The target is a PAS domain-containing protein from Nocardiaceae: MRSDRATTLHDGSGALAFYNSACSNLLGYDSGELALLGSSAVLHPADTEALADATARAYAALDGSADARLRLVHKDGGAVEVDLELSRVQVGDRRYLLVESTPVAPAA

The starting binder is a nanobody (VHH), numbered sequentially along its chain: QVQLVETGGGLVQPGGSLRLSCTASGFSIKDYYATWYRQAPGKQRELVAVINPGGDETNYTDSVRGRFTISRDNTKNMVYLQMNSLKPEDTAVYYCNVVGGSSWGQGTQVTVSS

Here is the predicted structure of the unmutated complex.
Amino acid sequence: MRSDRATTLHDGSGALAFYNSACSNLLGYDSGELALLGSSAVLHPADTEALADATARAYAALDGSADARLRLVHKDGGAVEVDLELSRVQVGDRRYLLVESTPVAPAA
Amino acid sequence: QVQLVETGGGLVQPGGSLRLSCTASGFSIKDYYATWYRQAPGKQRELVAVINPGGDETNYTDSVRGRFTISRDNTKNMVYLQMNSLKPEDTAVYYCNVVGGSSWGQGTQVTVSS
Repeated sequence: MRSDRATTLHDGSGALAFYNSACSNLLGYDSGELALLGSSAVLHPADTEALADATARAYAALDGSADARLRLVHKDGGAVEVDLELSRVQVGDRRYLLVESTPVAPAA
Repeated sequence: QVQLVETGGGLVQPGGSLRLSCTASGFSIKDYYATWYRQAPGKQRELVAVINPGGDETNYTDSVRGRFTISRDNTKNMVYLQMNSLKPEDTAVYYCNVVGGSSWGQGTQVTVSS
């Protein structure tokens, strides 16, 4: 993965298969913590349905992609609003969901 | 007002067991992933165990997998850590928290010594 954005890759069960260091910068968790927590733990509890909807749309879309705006939870307790881009990707003979998260800039 | 209180620590011989409890007050734990961390002297606090809100999905750091069990009782606003087959390297202060929680309790000391 070559991205400056916070990037995760999820297998068919939703389990985290990959994440990059930008995830740590975005959320304040170190790499060992993120591996244990998984992606569901850092999703804001009110946005569970929004993520499920975006995931379903990515799987259903012809181009295999969807987007959503939702909130993640920083280790210090603050919500981090992000624009997610979700894509179905093939790596070898396995299918994954690629998720790229971009923080929404604070209002000026 | 928001408070997490850890209890159940103590001195135990290698191979022994302890059950830690975490009581949350000032908020309801039911919607949050819950965690146990530990911190040995001179080391950074490390995540040990995680449990989802429903209590049916757990994960552990490799050094404790198969020996420690995290559980929760949302009706009592409590989280637990059953620690079996304890080793000297498990000696630490143990803290509970929720994902996104900014408040830490005092922790409970676990000492495993022959």

All structures and effects on binding here are a model's predictions, presumably reasonable guesses, and none was measured.

## Variant 1: D31T+G100T

Once D31T+G100T was introduced, the nanobody became a far weaker binder in the prediction. Its Asp31, in CDR1, had grazed the target's Pro45, while Gly100, in CDR3, had lain lightly against the target's Tyr29 and the stretch from Val73 to Gly77. The variant could not be placed reliably on the target. Threonine's branched side chain may have crowded the glycine's site, but either swap could have been responsible. The starting design remained the parent sequence, which changed only when a variant improved on it.

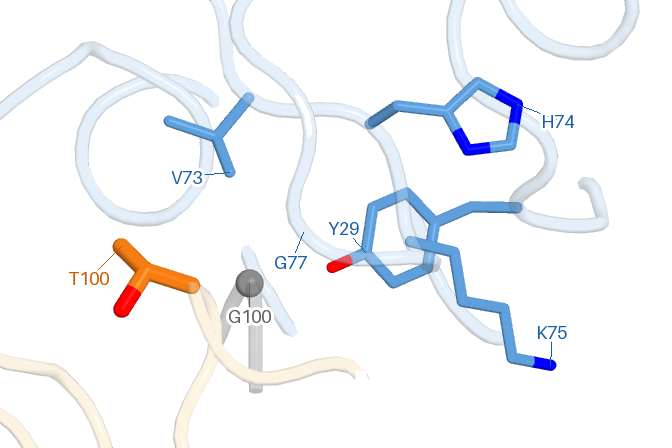
G100T near the target's Tyr29, Val73 and Lys75, with the old side chain gray, the new one orange and target residues blue. Only one of the repeated predictions is pictured each time, with dashes for its possible hydrogen bonds; the description keeps to bonds found in a majority of the models.

## Variant 2: S102L

The S102L variant was predicted to bind about as strongly as the parent sequence. Ser102, in CDR3, had brushed the target's Asp76, and leucine found no lasting partner. Elsewhere, the binder's Tyr37 settled against the target's Glu33, and the backbone of its Gly100 gained a hydrogen bond to the target's Tyr29. These gains brought no net benefit, and the swap was not kept.

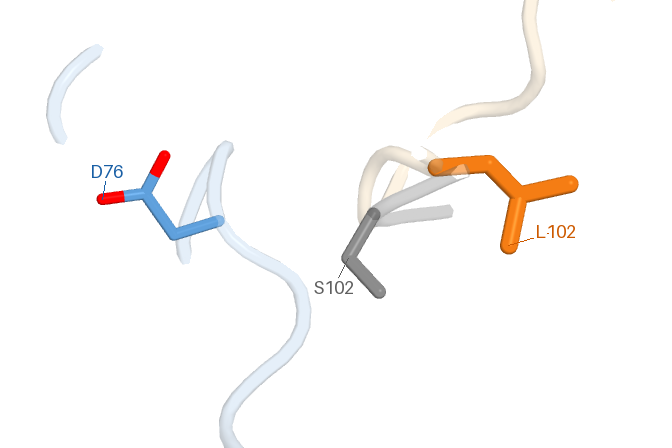
S102L beside the target's Asp76.

## Variant 3: T35S+G100E

Taken as a pair, T35S+G100E appeared to disfavor predicted binding strongly. Thr35, in CDR1, had only skimmed the target's Leu37, and Gly100 had bordered the loop carrying the target's Asp76. No trustworthy binding mode emerged. Serine removed a methyl group, while glutamate added bulk and negative charge near that aspartate, and their effects could not be separated.

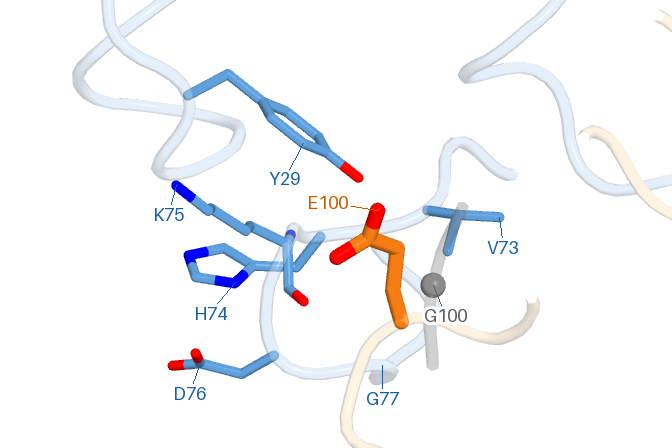
G100E laid onto the parent's pose, near the target's Tyr29 and Val73 through Gly77.

## Variant 4: T35D

Judged against the parent sequence, T35D conferred greatly diminished predicted binding. The binder lost its well-defined placement, although Thr35 had made only slight contact with the target's Leu37. A carboxylate is costly to bury beside a leucine, which may explain this, though the swap could also have disturbed the nanobody's own fold.

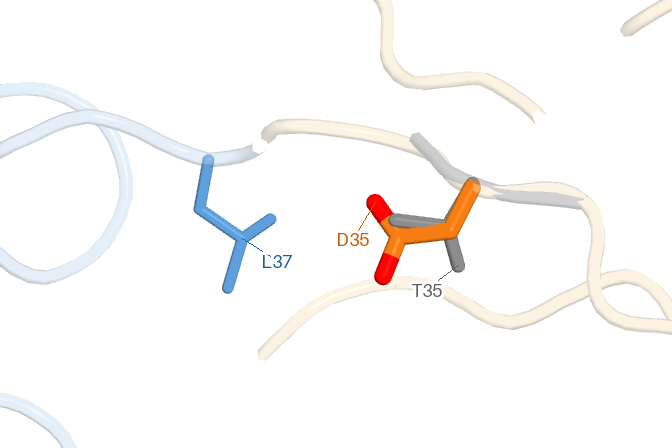
T35D laid onto the parent's pose, beside the target's Leu37.

## Variant 5: D31V+S102K

With D31V+S102K introduced, the nanobody became a tighter binder in the model. Val31 rested on the target's Pro45, which aspartate had only grazed, and Lys102 lay against the target's Gly77, replacing serine's faint contact with Asp76. Valine plausibly suited the nonpolar proline ring, and lysine offered a longer reach. Neither swap could take sole credit, and both entered the parent sequence.

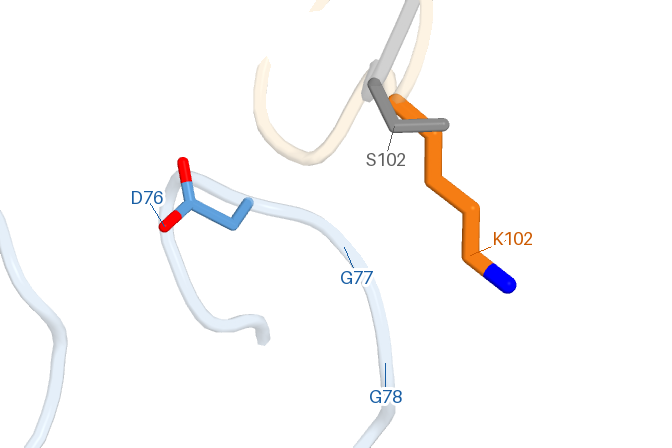
S102K near the target's Asp76, Gly77 and Gly78.

## Variant 6: Y33F+N59V

The Y33F+N59V variant was expected to bind far less strongly than the parent sequence. Tyr33, in CDR1, had covered the target's Ser40 and Ala41. Asn59, in CDR2, had leaned on the target's Leu36 and hydrogen-bonded to its backbone. The swaps removed the tyrosine hydroxyl and the asparagine amide together, and the model no longer found a convincing complex. Valine's inability to make that hydrogen bond was one possible cause.

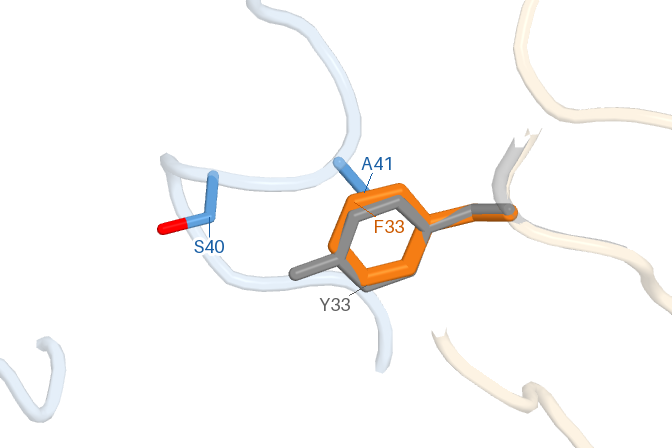
Y33F laid onto the parent's pose, by the target's Ser40 and Ala41.

## Variant 7: V99I+K102S

Taken together, V99I+K102S appeared to disfavor binding in the prediction. Val99, in CDR3, had sat on the target's Ala41, and the larger isoleucine reached Leu37 and Val73 as well. However, restoring serine at binder position 102 traded the Gly77 contact for a light touch on Asp76, and the binder's Val50 lost contact with the target's Leu36. The wider reach may have shifted the binder, or losing lysine may have outweighed it.

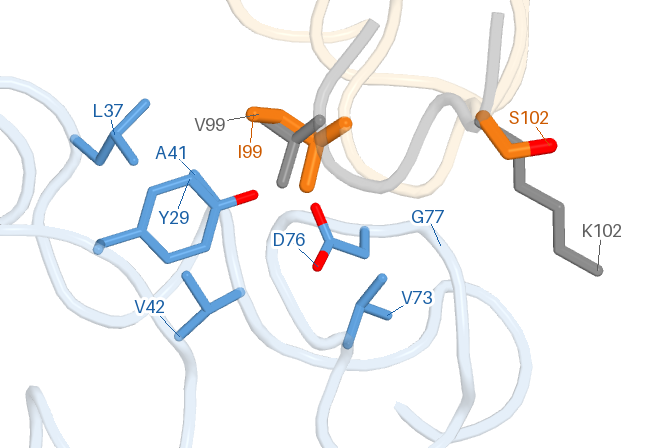
V99I+K102S near the target's Leu37, Ala41, Val73, Asp76 and Gly77.

## Variant 8: G101A

Compared with the parent sequence, G101A conferred improved predicted binding. Gly101, in CDR3, had just reached the target's Lys75, and alanine lightly touched Asp76 and Gly77 too, while the binder's Val99 lost its contact with the target's Ala41. These small changes hardly explained the gain. Alanine allows fewer backbone conformations than glycine, so it may have steadied the loop. The swap was carried forward.

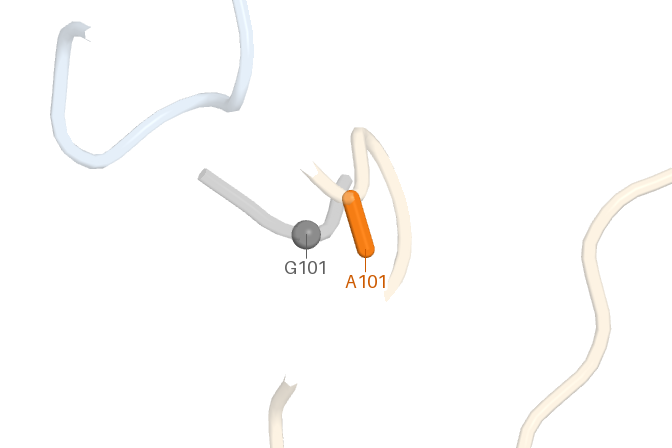
G101A, with no target residue close enough to be drawn.

## Variant 9: Y33W

Once Y33W was introduced, the nanobody became a weaker binder in the model. Tyrosine had spanned the target's Ser40 and Ala41, whereas tryptophan held only Ala41. The binder's Val99 regained its contact with Ala41, but that did not compensate. The broader indole ring probably fitted this part of the helix less well.

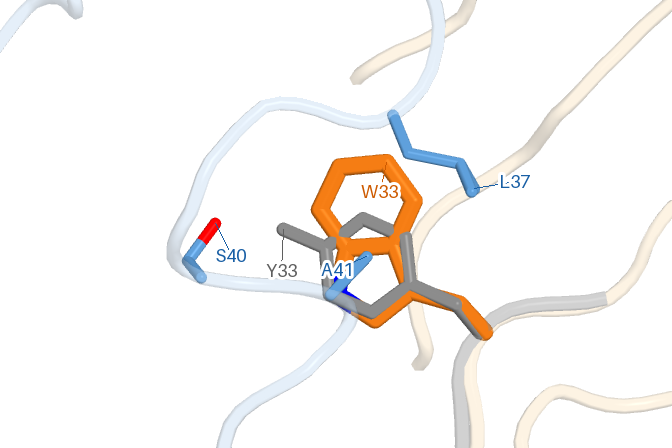
Y33W near the target's Leu37, Ser40 and Ala41.

## Variant 10: Y33L+K102N

The Y33L+K102N variant was predicted to bind much more weakly than the parent sequence. Leucine replaced the flat ring over the target's Ser40 and Ala41, and asparagine shortened the side chain that had reached the target's Gly77. The binder's placement became uncertain. With both contacts altered at once, the loss could not be assigned to either.

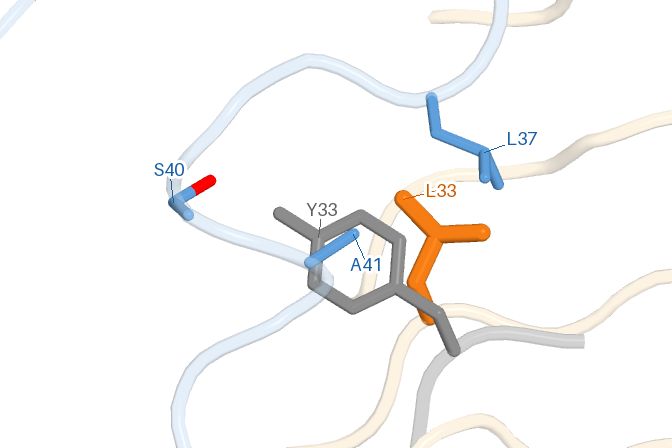
Y33L near the target's Leu37, Ser40 and Ala41.

## Variant 11: Y32W

Taken on its own, Y32W appeared to favor predicted binding. Tyr32, in CDR1, had rested against the target's Pro45, and tryptophan kept that contact while extending to Val73. Aromatic rings pair well with proline, and the larger indole probably covered more nonpolar surface by bridging the two residues. Trp32 joined the parent sequence.

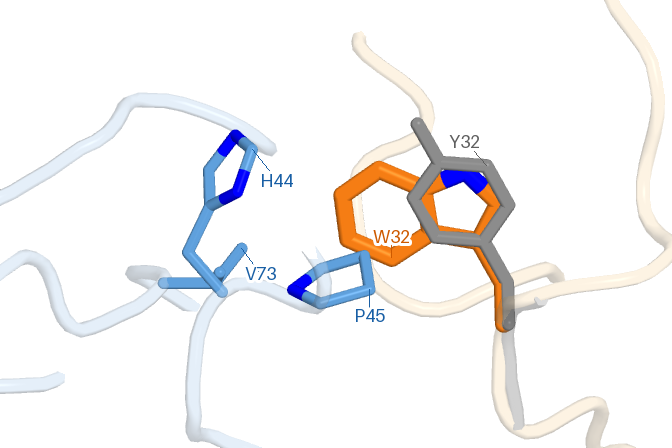
Y32W beside the target's His44, Pro45 and Val73.

## Variant 12: V99H

Judged against the parent sequence, V99H conferred sharply diminished binding in the model. Val99 by then lay against the target's Val73. Histidine preserved that contact and added a hydrogen bond to the target's Tyr29, but the binder's Val50 came away from the target's Leu36. The bulkier, polar ring may have displaced the binder, costing more than the hydrogen bond repaid.

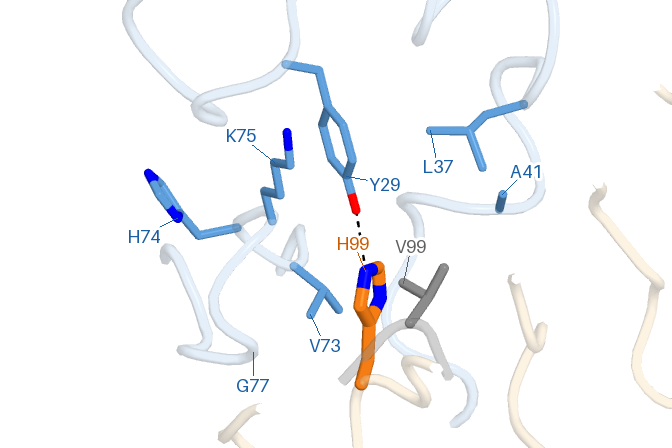
V99H among the target's Tyr29, Leu37, Ala41 and Val73.

## Variant 13: G100S

With G100S in place, the nanobody became a far weaker predicted binder. Gly100 had brushed the target's Val73 and Gly77, and serine kept no consistent contact. Losing such faint contacts seemed too little to explain the drop. The loop may have needed a backbone shape, or a close approach, that only glycine readily allows.

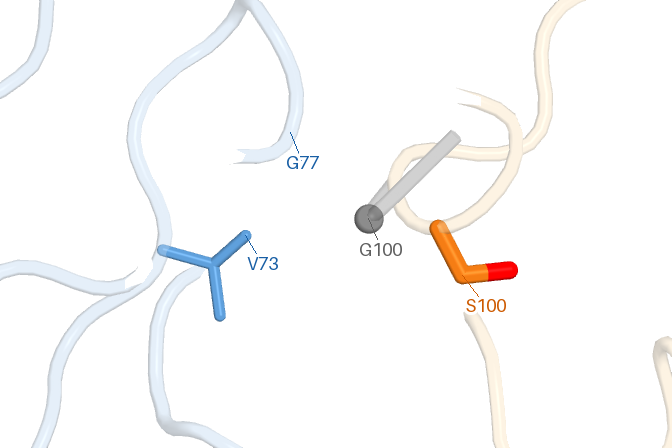
G100S near the target's Val73 and Gly77.

## Variant 14: G100F

The G100F variant was expected to bind far less strongly than the parent sequence. Phenylalanine pressed against the target's Pro45 and Val73, a fuller contact than glycine's light touch on Val73 and Gly77, so the contacts alone did not explain the loss. Every variant replacing Gly100 had fared badly, whatever the chemistry, which suggested that the absence of a side chain was what mattered.

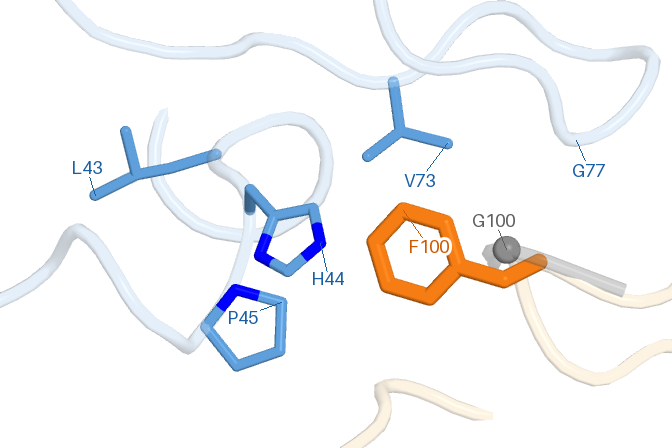
G100F near the target's His44, Pro45, Val73 and Gly77.

## Variant 15: N59Y

By itself, N59Y appeared strongly unfavorable for predicted binding. Asn59 had both touched the target's Leu36 and hydrogen-bonded to its backbone, and with tyrosine the model could not settle on a complex. The long ring probably could not put a polar group where the short amide had been. This single swap showed that changing position 59 was enough to upset the modelled interface.

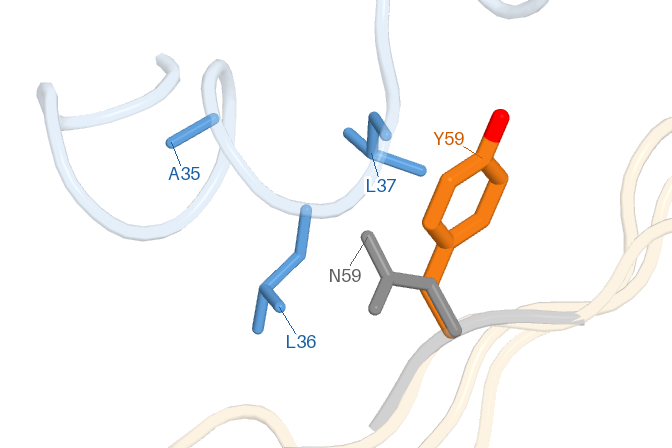
N59Y laid onto the parent's pose, by the target's Ala35, Leu36 and Leu37.

## Variant 16: Y33K+N59K

Relative to the parent sequence, Y33K+N59K conferred greatly diminished predicted binding. Flexible, charged lysines replaced both the ring over the target's Ser40 and Ala41 and the amide bonded to the target's Leu36, and no dependable arrangement remained. These uncharged target residues offered nothing to balance the new charges, so either swap might have been harmful.

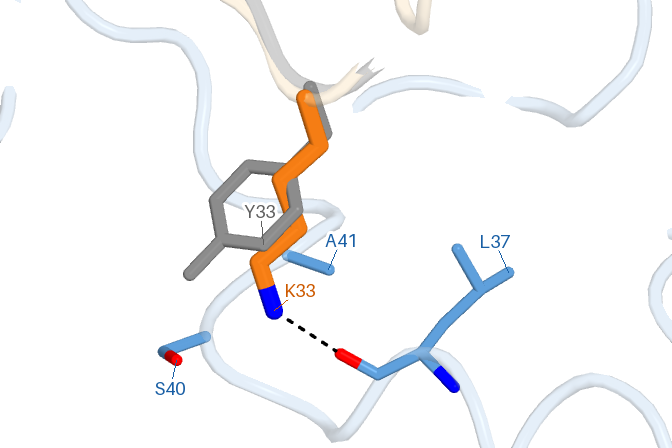
Y33K near the target's Leu37, Ser40 and Ala41.

## Variant 17: Y33M+A101E

Once Y33M+A101E was introduced, the nanobody became a much weaker binder in the prediction. Met33 touched the target's Leu37 and Ala41 but gave up Ser40, and Glu101 lost alanine's light contacts with the target's Lys75, Asp76 and Gly77. The binder's Tyr37, Val99 and Lys102 also lost their close fit against the target's Glu33, Val73 and Gly77, respectively. Loss of the ring, repulsion from Asp76, or both may have loosened the interface.

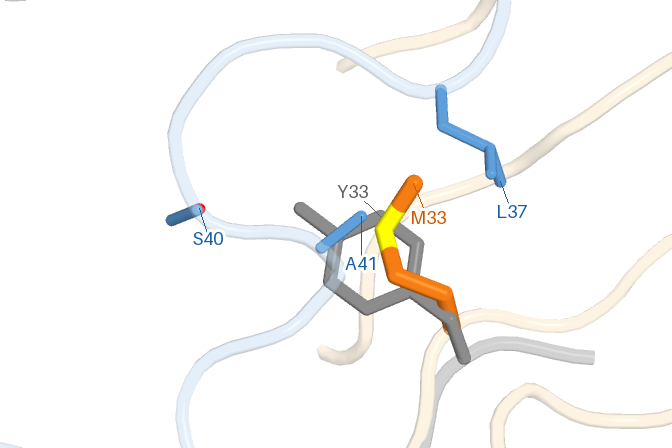
Y33M near the target's Leu37, Ser40 and Ala41.

## Variant 18: V50F

The V50F variant was predicted to bind far less strongly than the parent sequence. Val50, in CDR2, had nestled against the target's Leu36 and Leu37, and with phenylalanine the binder had no credible position on the target. Both side chains are hydrophobic, so size was the likely problem.

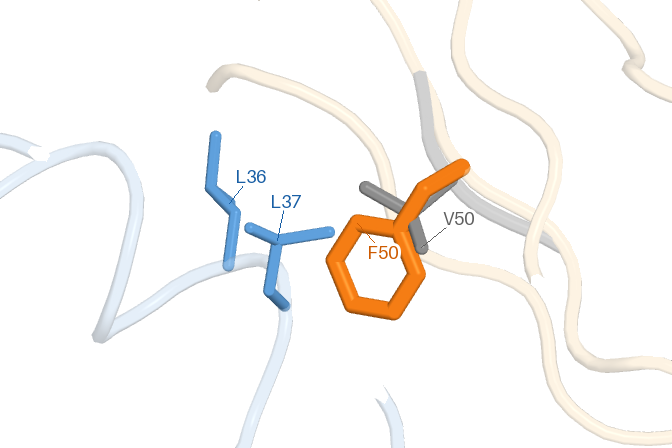
V50F laid onto the parent's pose, against the target's Leu36 and Leu37.

## What the predictions favor

The best design was variant 11, carrying D31V+Y32W+G101A+S102K. It had a confidently modelled interface and far better predicted binding than the starting design: QVQLVETGGGLVQPGGSLRLSCTASGFSIKVWYATWYRQAPGKQRELVAVINPGGDETNYTDSVRGRFTISRDNTKNMVYLQMNSLKPEDTAVYYCNVVGAKSWGQGTQVTVSS

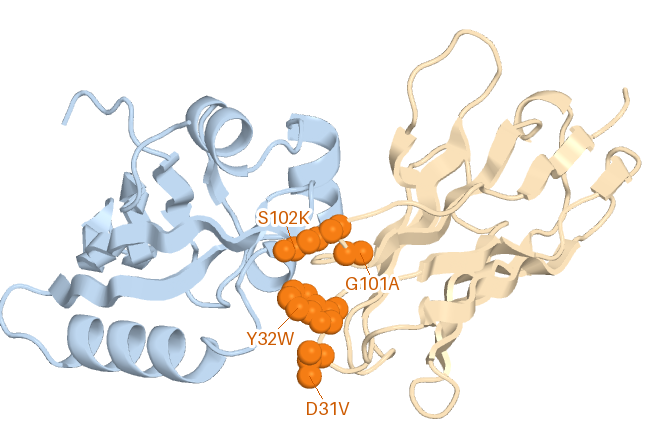
The whole final complex, with the target pale blue, the binder pale orange and side chains that differ from the start shown as orange spheres.

Against the target's helical residues, the predictions favored keeping the original side chains. The binder's Leu47 and compact Val50 supplied hydrophobic contact with the target's Leu36 and Leu37, while Asn59 offered a short amide to the Leu36 backbone. Framework Tyr37, never varied, hydrogen-bonded to the target's Glu33 and lay against its Lys75. The binder's Tyr33 covered the target's Ser40 and Ala41, and no variant replacing it did as well, though only tryptophan was tried alone.

The gains came opposite the target's loops. Its Pro45 and nearby Val73 favored nonpolar partners, namely a large aromatic at binder position 32, supported by valines at 31 and 99. In CDR3, the predictions favored glycine at 100, alanine at 101 and a lysine at 102 reaching the target's Gly77, although that lysine and Val31 were only ever introduced together.

The changes to avoid were any side chain at binder position 100, aspartate at 35, a bulky ring at 50, a polar ring at 99, and replacement of Tyr33 or Asn59. Added contacts were no guarantee of better predicted binding, especially where they came at the expense of existing ones.